# Mutating a nanobody against SKA complex subunit 1

SKA complex subunit 1 helps couple kinetochores to spindle microtubules during cell division. The site studied here was a helical face and its neighbouring loops, and the binder was a 117-residue nanobody.

Target sequence: MPFITSDEFNGIPAYMKSRLTYCQINDVIKEINKAVLSKYKILHQPKKSTMSSATRNLYHRFIDEETKDTKGHYFIVEADIKEFTALKIDKRFHVMLNILRHCRRLSEVRGGGLTRYVIT

Starting nanobody: EVQLVESGGGLVQPGGSLRLSCAASGGTFSTDIMGWFRQAPGKEREFVAAIFWYTGTAAYADSVKGRFTISADNSKNTAYLQMNSLKPEDTAVYYCAKFRAPGGPDWGQGTLVTVSS

A model of the two together, with the target as the first chain:
Amino acid sequence: MPFITSDEFNGIPAYMKSRLTYCQINDVIKEINKAVLSKYKILHQPKKSTMSSATRNLYHRFIDEETKDTKGHYFIVEADIKEFTALKIDKRFHVMLNILRHCRRLSEVRGGGLTRYVIT
Amino acid sequence: EVQLVESGGGLVQPGGSLRLSCAASGGTFSTDIMGWFRQAPGKEREFVAAIFWYTGTAAYADSVKGRFTISADNSKNTAYLQMNSLKPEDTAVYYCAKFRAPGGPDWGQGTLVTVSS
């Protein structure tokens, strides 16, 4: 996910930004990119026999979460943000996700009681 | 179809340096993850490094952290692996990979790196 440019940040409506700064939004992008990289590293690991029990459970969850609507795109779920980042899933985080959606950095795909954040 | 071509492998003494290149063609890489894997004789292929193409967010295997640096040149559709302080244990065939969603990565044909005194 590319960082938000200064021009893109200045173009975000003030009511959507709340009091979030340019640096705070791009720090969230950095953490989201770490989560995506951590997930897809596990999915592409050649040595499945050396996986820990915990890593193998993640691998199977990632496979089970794939849908027709996510095909060809990287995606993560809230559990991946909890697993791979220090981000807190709170009101401020959801404001940041809304900004990222406005800037076309991600989209939401809902199904089966699960929200998938698709990297666009 | 995506094609990946590695280059820059060779023979180097311990403590030496090499830079591997992976030229990518046949696709767009703006949101892609590019990576390097390696396979030593008699061992399974293992992760070395990966990078998000445009942000430069990277991850490394513990065995190479601080010695290897992955980078990308978006204007040339090329990923690089700078390998410093090479050890005999780094001897392997190095593979470029383009990550997929879903499925396994697209692989290059590999380039041999030999570290020997």

Numbering runs sequentially along each chain, without an antibody scheme. All structures and binding outcomes were predicted by computation, and none was measured.

At the start, the binder's CDR2 lay against Asn33, Val36 and Leu37 of the target helix. CDR3 met target Tyr40, His44 and the loop from Lys71 to Tyr74. Ile33 in CDR1 touched target Leu37 and Tyr74, while the framework reached target Lys41, Pro46 and Lys47. Each round mutated the parent sequence, meaning the best design up to that point. All mutations refer to the binder.

## CDR3 and the CDR1 edge

Round 1 made G104K in CDR3, and the predicted binding was better than that of the parent sequence. Gly104 had only grazed target His44. The lysine sat near target Lys48, a normally unfavourable pairing of positive charges, and binder Ala101 lost contact with target His73. These contacts did not explain the gain. G104K was carried forward.

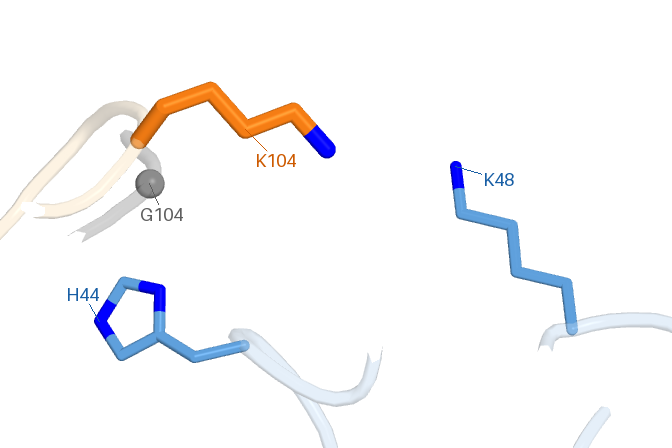
G104K beside target His44 and Lys48, with the old side chain in gray, the new one in orange and target residues in blue. The close-ups each come from a single predicted structure, whose polar contacts are dashed; the text follows the consensus of the predictions, so the two can differ.

In round 2, the binder with S30R+K104G was predicted to roughly match the parent sequence. Ser30 in CDR1 had no stable partner, whereas arginine reached target Pro2 and hydrogen-bonded to the backbone of target Arg104 and Thr120, though near the positive Arg105. Binder Thr31 gained contact with target Ile119, and Ile33 lost its backbone bond to target Tyr74. The restored Gly104 again skimmed target His44. Gains and losses may have cancelled, and neither mutation was kept.

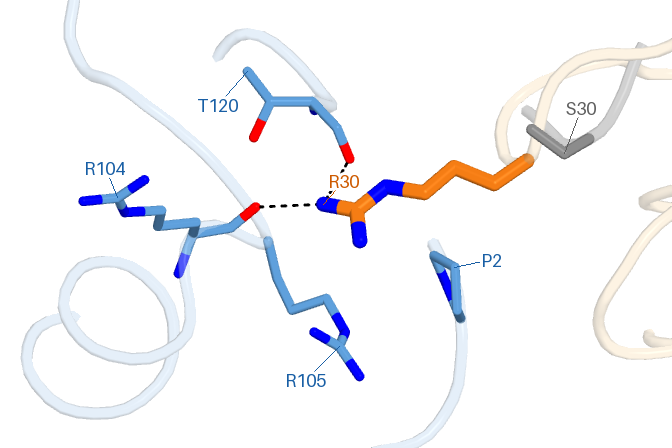
S30R with target Pro2, Arg104, Arg105 and Thr120.

After A101G in round 3, the modelled interface was plausibly far less stable, and the binder could not be placed reliably. Ala101 in CDR3 had rested against target Tyr40 and Tyr74 and formed a backbone-to-backbone hydrogen bond with Gly72. Glycine removes the methyl group and loosens the chain, which may have undermined both the packing and the bond. Alanine stayed.

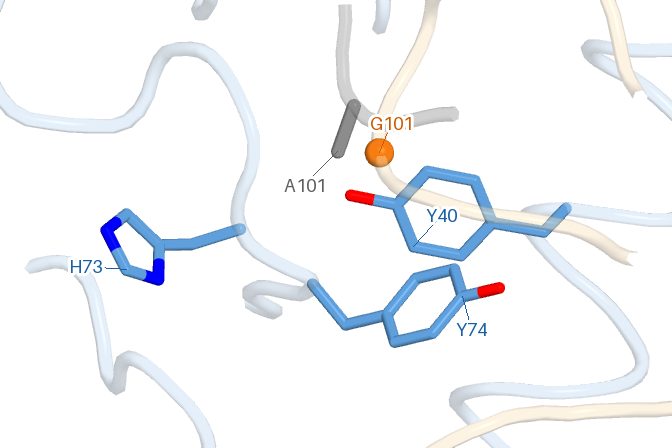
A101G with target Tyr40, His73 and Tyr74.

Round 4 tested S30R alone, and the variant was expected to bind about equally well. Arginine again reached target Pro2 and the backbone of Arg104 and Thr120, where serine had made no lasting contact. Repulsion from target Arg105, or the cost of immobilising a long side chain, may have offset these bonds. Binder Lys104 also left the vicinity of target Lys48, and the resemblance to round 2 suggested that it mattered little alongside Arg30. The parent sequence was unchanged.

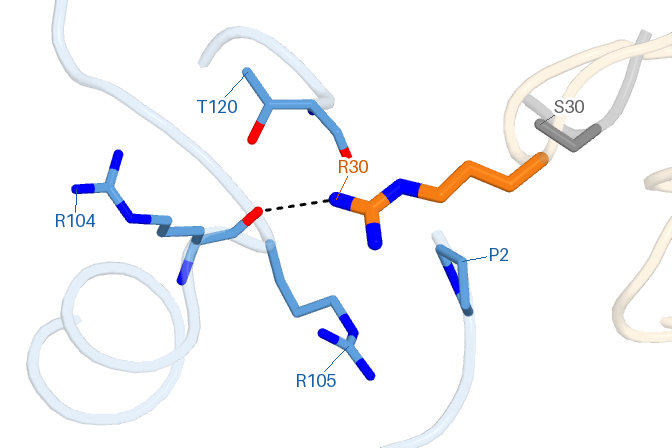
S30R with target Pro2, Arg104, Arg105 and Thr120.

Round 5 combined S30R+G103L, and the prediction was far worse than for the parent sequence, with no dependable binding pose. Since S30R alone had been neutral, G103L was the likelier cause. Gly103 lay lightly against target His44, and leucine may have crowded that spot or prevented a CDR3 turn that glycine allows. The pair was discarded.

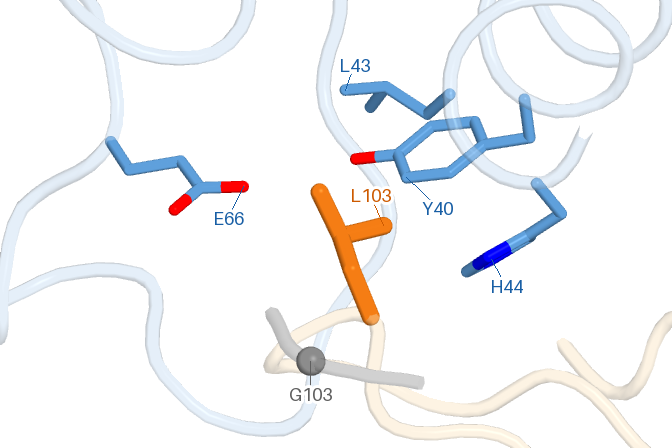
G103L laid onto the earlier design's pose, with target Tyr40, Leu43, His44 and Glu66.

In round 6, the binder with R100Y was predicted to fall far short of the parent sequence, and its placement was uncertain. Arg100 in CDR3 had bonded to target His44 through its backbone, which tyrosine could in principle also do. The contacts therefore left the loss unexplained, and arginine was retained.

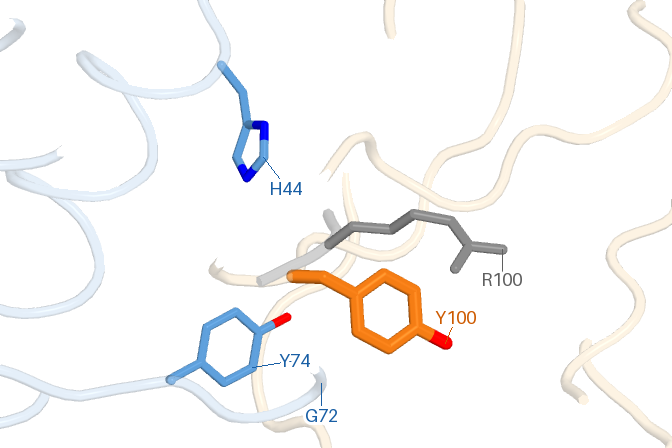
R100Y with target His44, Gly72 and Tyr74.

## The helical face and the chain termini

After A50M+P105S in round 7, the computed interface was plausibly much less stable, with no trustworthy pose. Ala50 in CDR2 had just reached target Leu37, and Pro105 in CDR3 had leaned on target His44. Methionine adds bulk, while serine gives up proline's rigid ring. Either could have been responsible, and both were dropped.

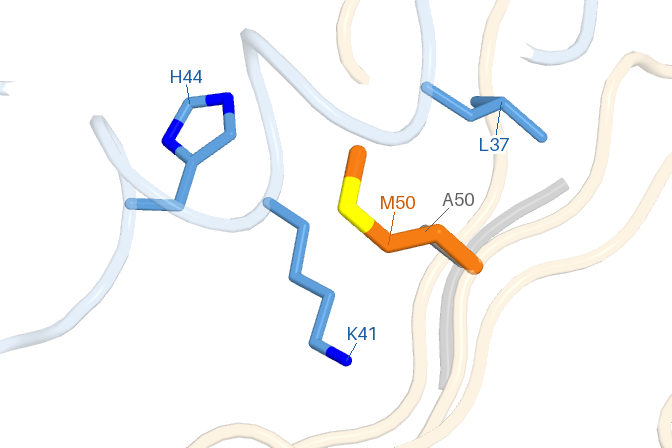
A50M with target Leu37, Lys41 and His44.

The S30R+T31N variant of round 8 was predicted to bind better. Arg30 made the same contacts as before. Thr31 had only brushed target Tyr74 and Thr120, but asparagine hydrogen-bonded to the backbone of target Met1 and Thr120 and lay against Ile119. Its amide can both donate and accept hydrogen bonds, which suits exposed backbone at the chain ends.

Binder Ile33 lost its backbone bond to target Tyr74, and binder Tyr54 lost contact with target Pro2. Because S30R alone was neutral, T31N appeared to supply the gain, although it was never tested without Arg30. Both entered the parent sequence.

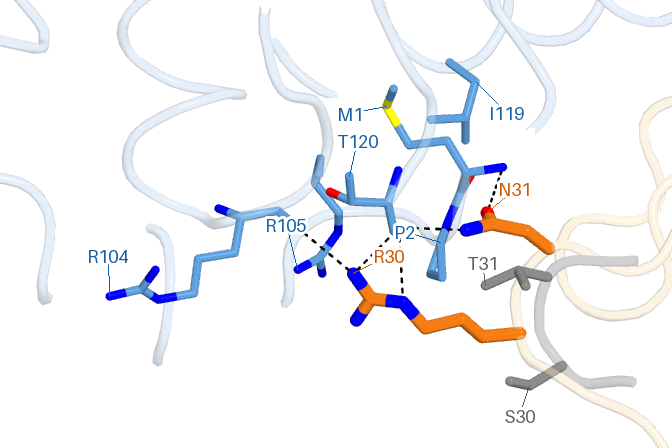
S30R+T31N with target Met1, Pro2, Arg104, Arg105, Ile119 and Thr120.

Round 9 made A50I, which was computed to be far worse than the parent sequence and yielded no reliable pose. Alanine's faint contact with target Leu37 might have suggested a gap to fill. Yet both variants with a larger residue here had fared badly, so there was probably little room. Ala50 remained.

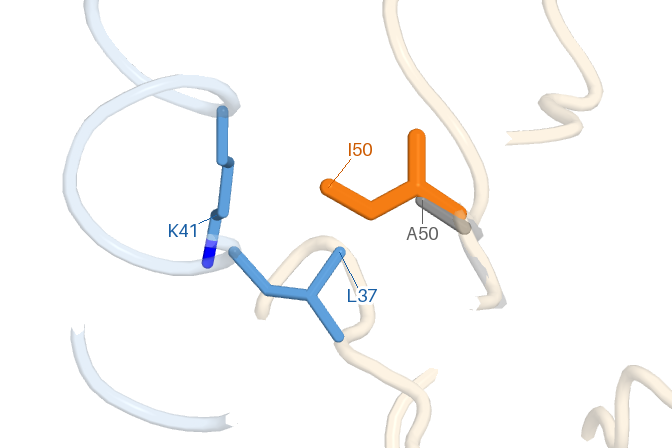
A50I with target Leu37 and Lys41.

## CDR3 around target Tyr40 and His44

In round 10, the binder with P105I was predicted to underperform the parent sequence by a wide margin. Isoleucine still touched target His44, but its neighbours shifted. Binder Ala101 gained contact with target Gly72, and Pro102 with target Tyr40 and His73. Meanwhile, binder Phe99 lost target Tyr40, Phe37 lost His44, and Asn31 lost Ile119. Proline probably held the loop in shape in a way that hydrophobic bulk could not, and it was kept.

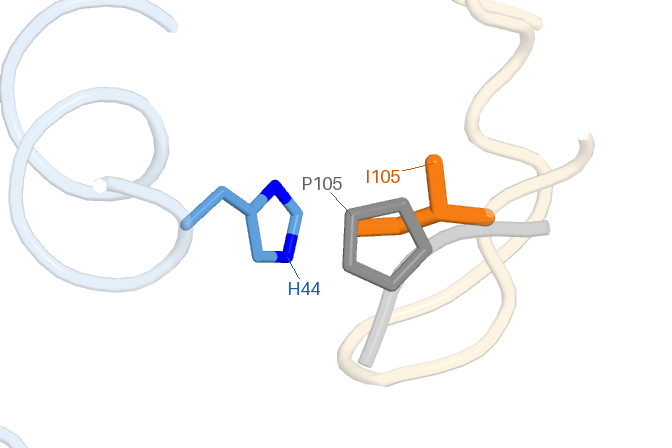
P105I with target His44.

After F99Y in round 11, the modelled interface was plausibly as stable as before. Like phenylalanine, tyrosine nestled against target Tyr40, His44 and Tyr74 and kept a backbone bond to Tyr74. The added hydroxyl found no partner, and binder Phe37 and Arg100 lost their interactions with target His44. Either ring seemed to suit this aromatic cluster, and the parent sequence kept Phe99.

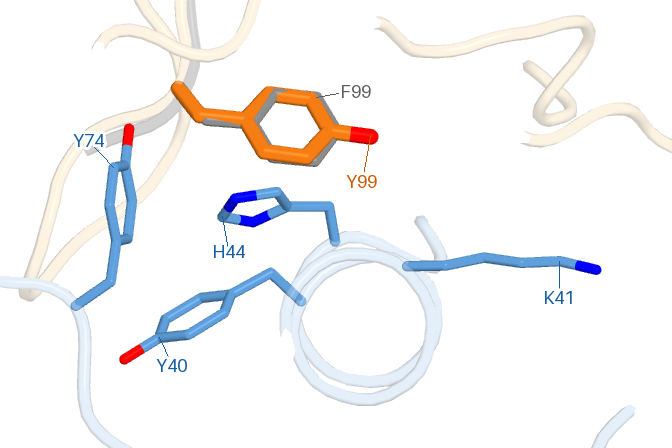
F99Y with target Tyr40, Lys41, His44 and Tyr74.

The F99I+P105A variant of round 12 was expected to bind far worse. Ile99 kept the backbone bond to target Tyr74 but no longer packed against it, and Ala105 hardly reached target His44. Binder Arg30 also lost its hold on target Pro2 and Arg104. New contacts elsewhere, including binder Pro102 with target Leu43, did not compensate. Losing the aromatic ring, the proline or both could account for this, and the pair was rejected.

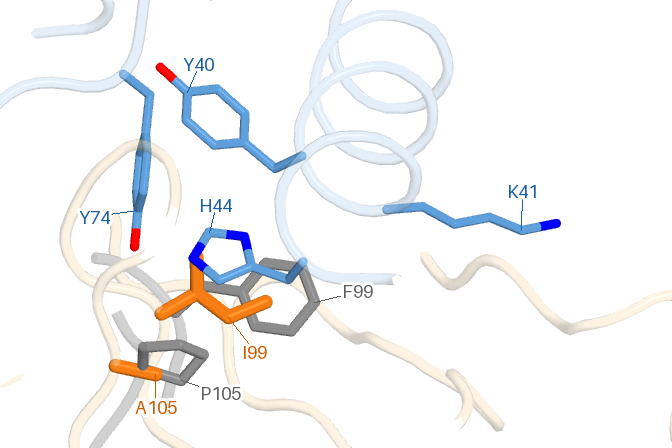
F99I+P105A with target Tyr40, Lys41, His44 and Tyr74.

Round 13 made R100I, and the prediction was far worse than for the parent sequence. The backbone bond to target His44 survived, binder Ile33 regained its bond to target Tyr74, and binder Pro102 reached target Glu66. Nothing in those contacts accounted for the decline. Arginine may have supported the loop's shape or overall charge, and it stayed.

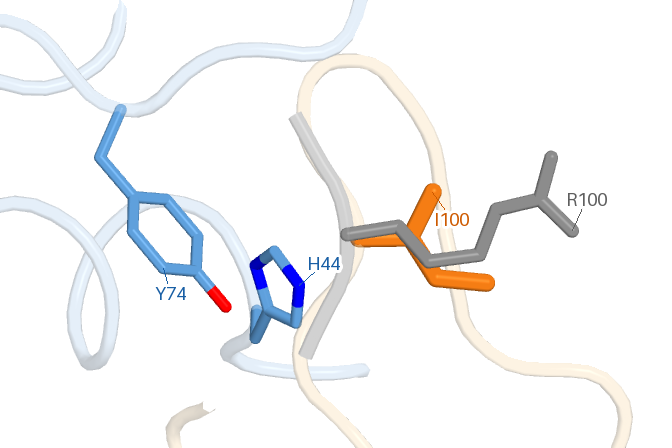
R100I with target His44 and Tyr74.

In round 14, the binder with F99L was predicted to underperform the parent sequence. Leucine kept contact with target His44 and the backbone bond to Tyr74, but no longer packed against Tyr40 or Tyr74. Binder Phe37 lost target His44, while Ile33 recovered its bond to target Tyr74. Together with F99Y, this suggested that a flat ring spanned the cluster better than an aliphatic side chain. F99L was not adopted.

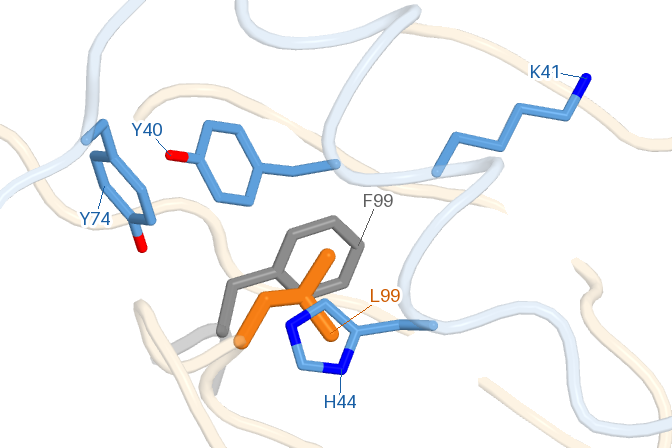
F99L with target Tyr40, Lys41, His44 and Tyr74.

## CDR2 and the CDR3 turn

After T57D in round 15, the computed interface was plausibly more stable. Thr57 in CDR2 had rested against target Asn33 and Leu37. Aspartate gave up Leu37 but stayed against Asn33 and added a hydrogen bond to it, a natural pairing of carboxylate and amide. Nearby target Lys30 and Lys34 may also have favoured a negative charge, although no salt bridge appeared. T57D joined the parent sequence.

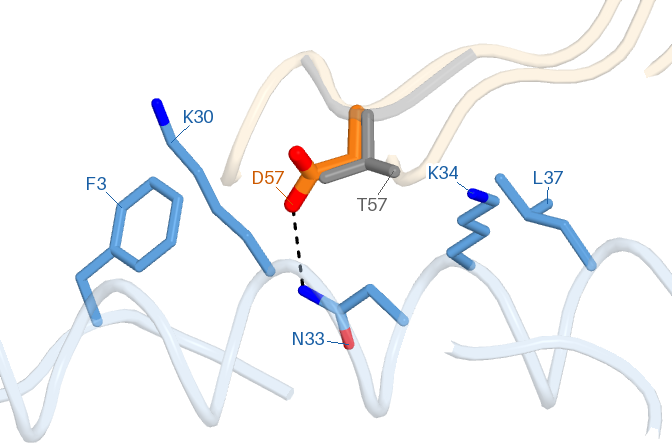
T57D with target Phe3, Lys30, Asn33, Lys34 and Leu37.

The G103L variant of round 16 was predicted to bind far worse. In this parent sequence, the Gly103 backbone hydrogen-bonded to target His44, whereas leucine made only glancing contact. Binder Arg100 and Ala101 lost their backbone bonds to target His44 and Gly72, respectively, and Phe99 left target Tyr40. Such spreading losses suggested a distorted loop and supported the reading of round 5. Glycine stayed.

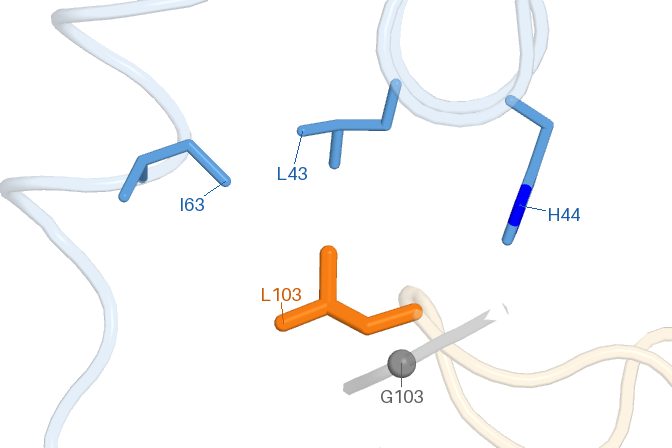
G103L with target Leu43, His44 and Ile63.

Round 17 made R100S, which was computed to be far worse than the parent sequence. Serine preserved the backbone bond to target His44, and binder Ile33 and Pro102 gained the same contacts as with R100I. Further away, binder Arg30 lost its bonds to target Arg104 and Thr120, and Ala59 left target Leu37. Aromatic, aliphatic and small polar replacements had now all fared badly, so Arg100 was kept, though its role remained unclear.

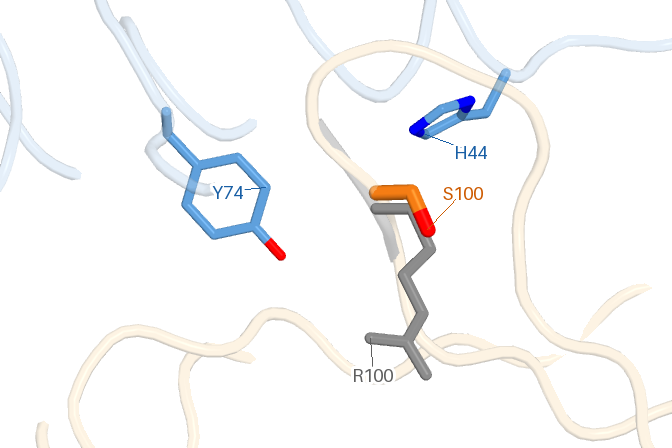
R100S with target His44 and Tyr74.

In round 18, the binder with G56Q+G103L was predicted to trail the parent sequence by far. Position 56 in CDR2 had no consistent target contact as either residue, while Leu103 again lost the bond to target His44. The framework seemed to shift, with binder Phe37 and Arg45 leaving target Pro46 and Glu44 losing its bond to target Ser49. Binder Tyr60 gained a backbone bond to target Lys41, and Pro102 met target Tyr40 and His73. G103L alone had been enough for a large drop, and neither mutation was kept.

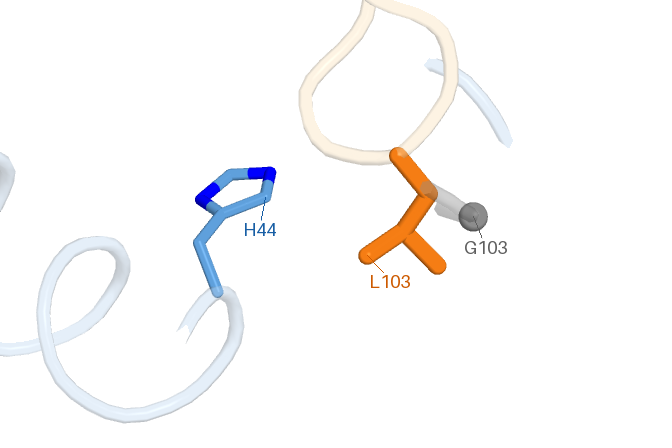
G103L with target His44.

After A101G+G103L in round 19, the modelled interface was plausibly far less stable. Gly101 lost alanine's packing with target Tyr40 and Tyr74 and its bond to Gly72. Leu103 traded the bond to target His44 for contact with Ile63, and the framework losses of round 18 recurred. Each mutation had been harmful alone, and the new hydrophobic contact did not rescue the pair, which was discarded.

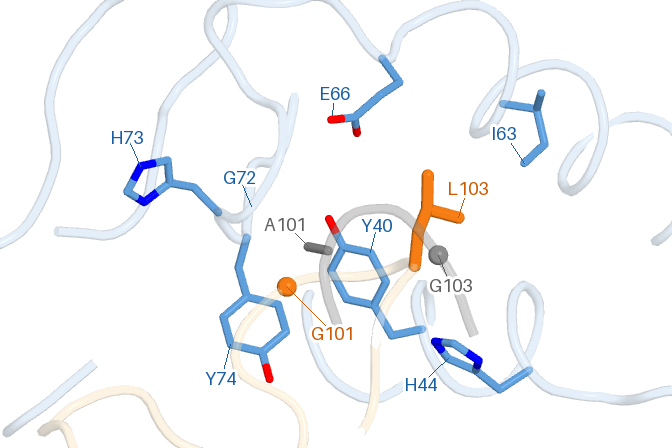
A101G+G103L with target Tyr40, His44, Ile63, Glu66, Gly72, His73 and Tyr74.

## The interface as a whole

The best design came from round 15 and carried S30R+T31N+T57D+G104K. It was predicted to bind far better than the starting nanobody, with a confidently modelled interface.

Final nanobody: EVQLVESGGGLVQPGGSLRLSCAASGGTFRNDIMGWFRQAPGKEREFVAAIFWYTGDAAYADSVKGRFTISADNSKNTAYLQMNSLKPEDTAVYYCAKFRAPGKPDWGQGTLVTVSS

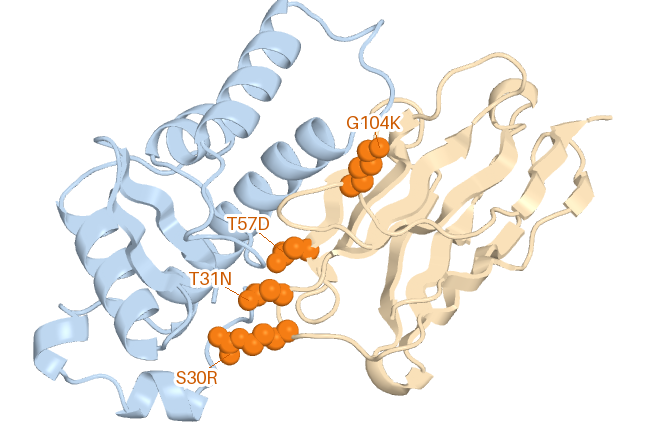
The final complex, with the target in pale blue, the binder in pale orange and the side chains that differ from the start as orange spheres.

The predictions favoured a CDR3 that kept its fit against target Tyr40, His44, Gly72 and Tyr74. That meant phenylalanine or tyrosine at binder position 99, followed by Arg100, Ala101, Gly103 and Pro105. Binder Ile33, Phe52 and Ala59 covered target Leu37, and Phe37 and Phe47 added framework packing, but these positions were never varied.

At the edges, the predictions favoured polar side chains with specific partners: Asn31, alongside Arg30, for the backbone of the target's termini, and Asp57 for target Asn33. Lys104 was also favoured when introduced, although it made no steady contact in the final complex.

The changes to avoid, according to the predictions, were extra bulk at binder positions 50 and 103, an aliphatic residue at 99, glycine at 101, and replacement of Arg100 or Pro105. New contacts were worth little when they came at the expense of the CDR3 fit.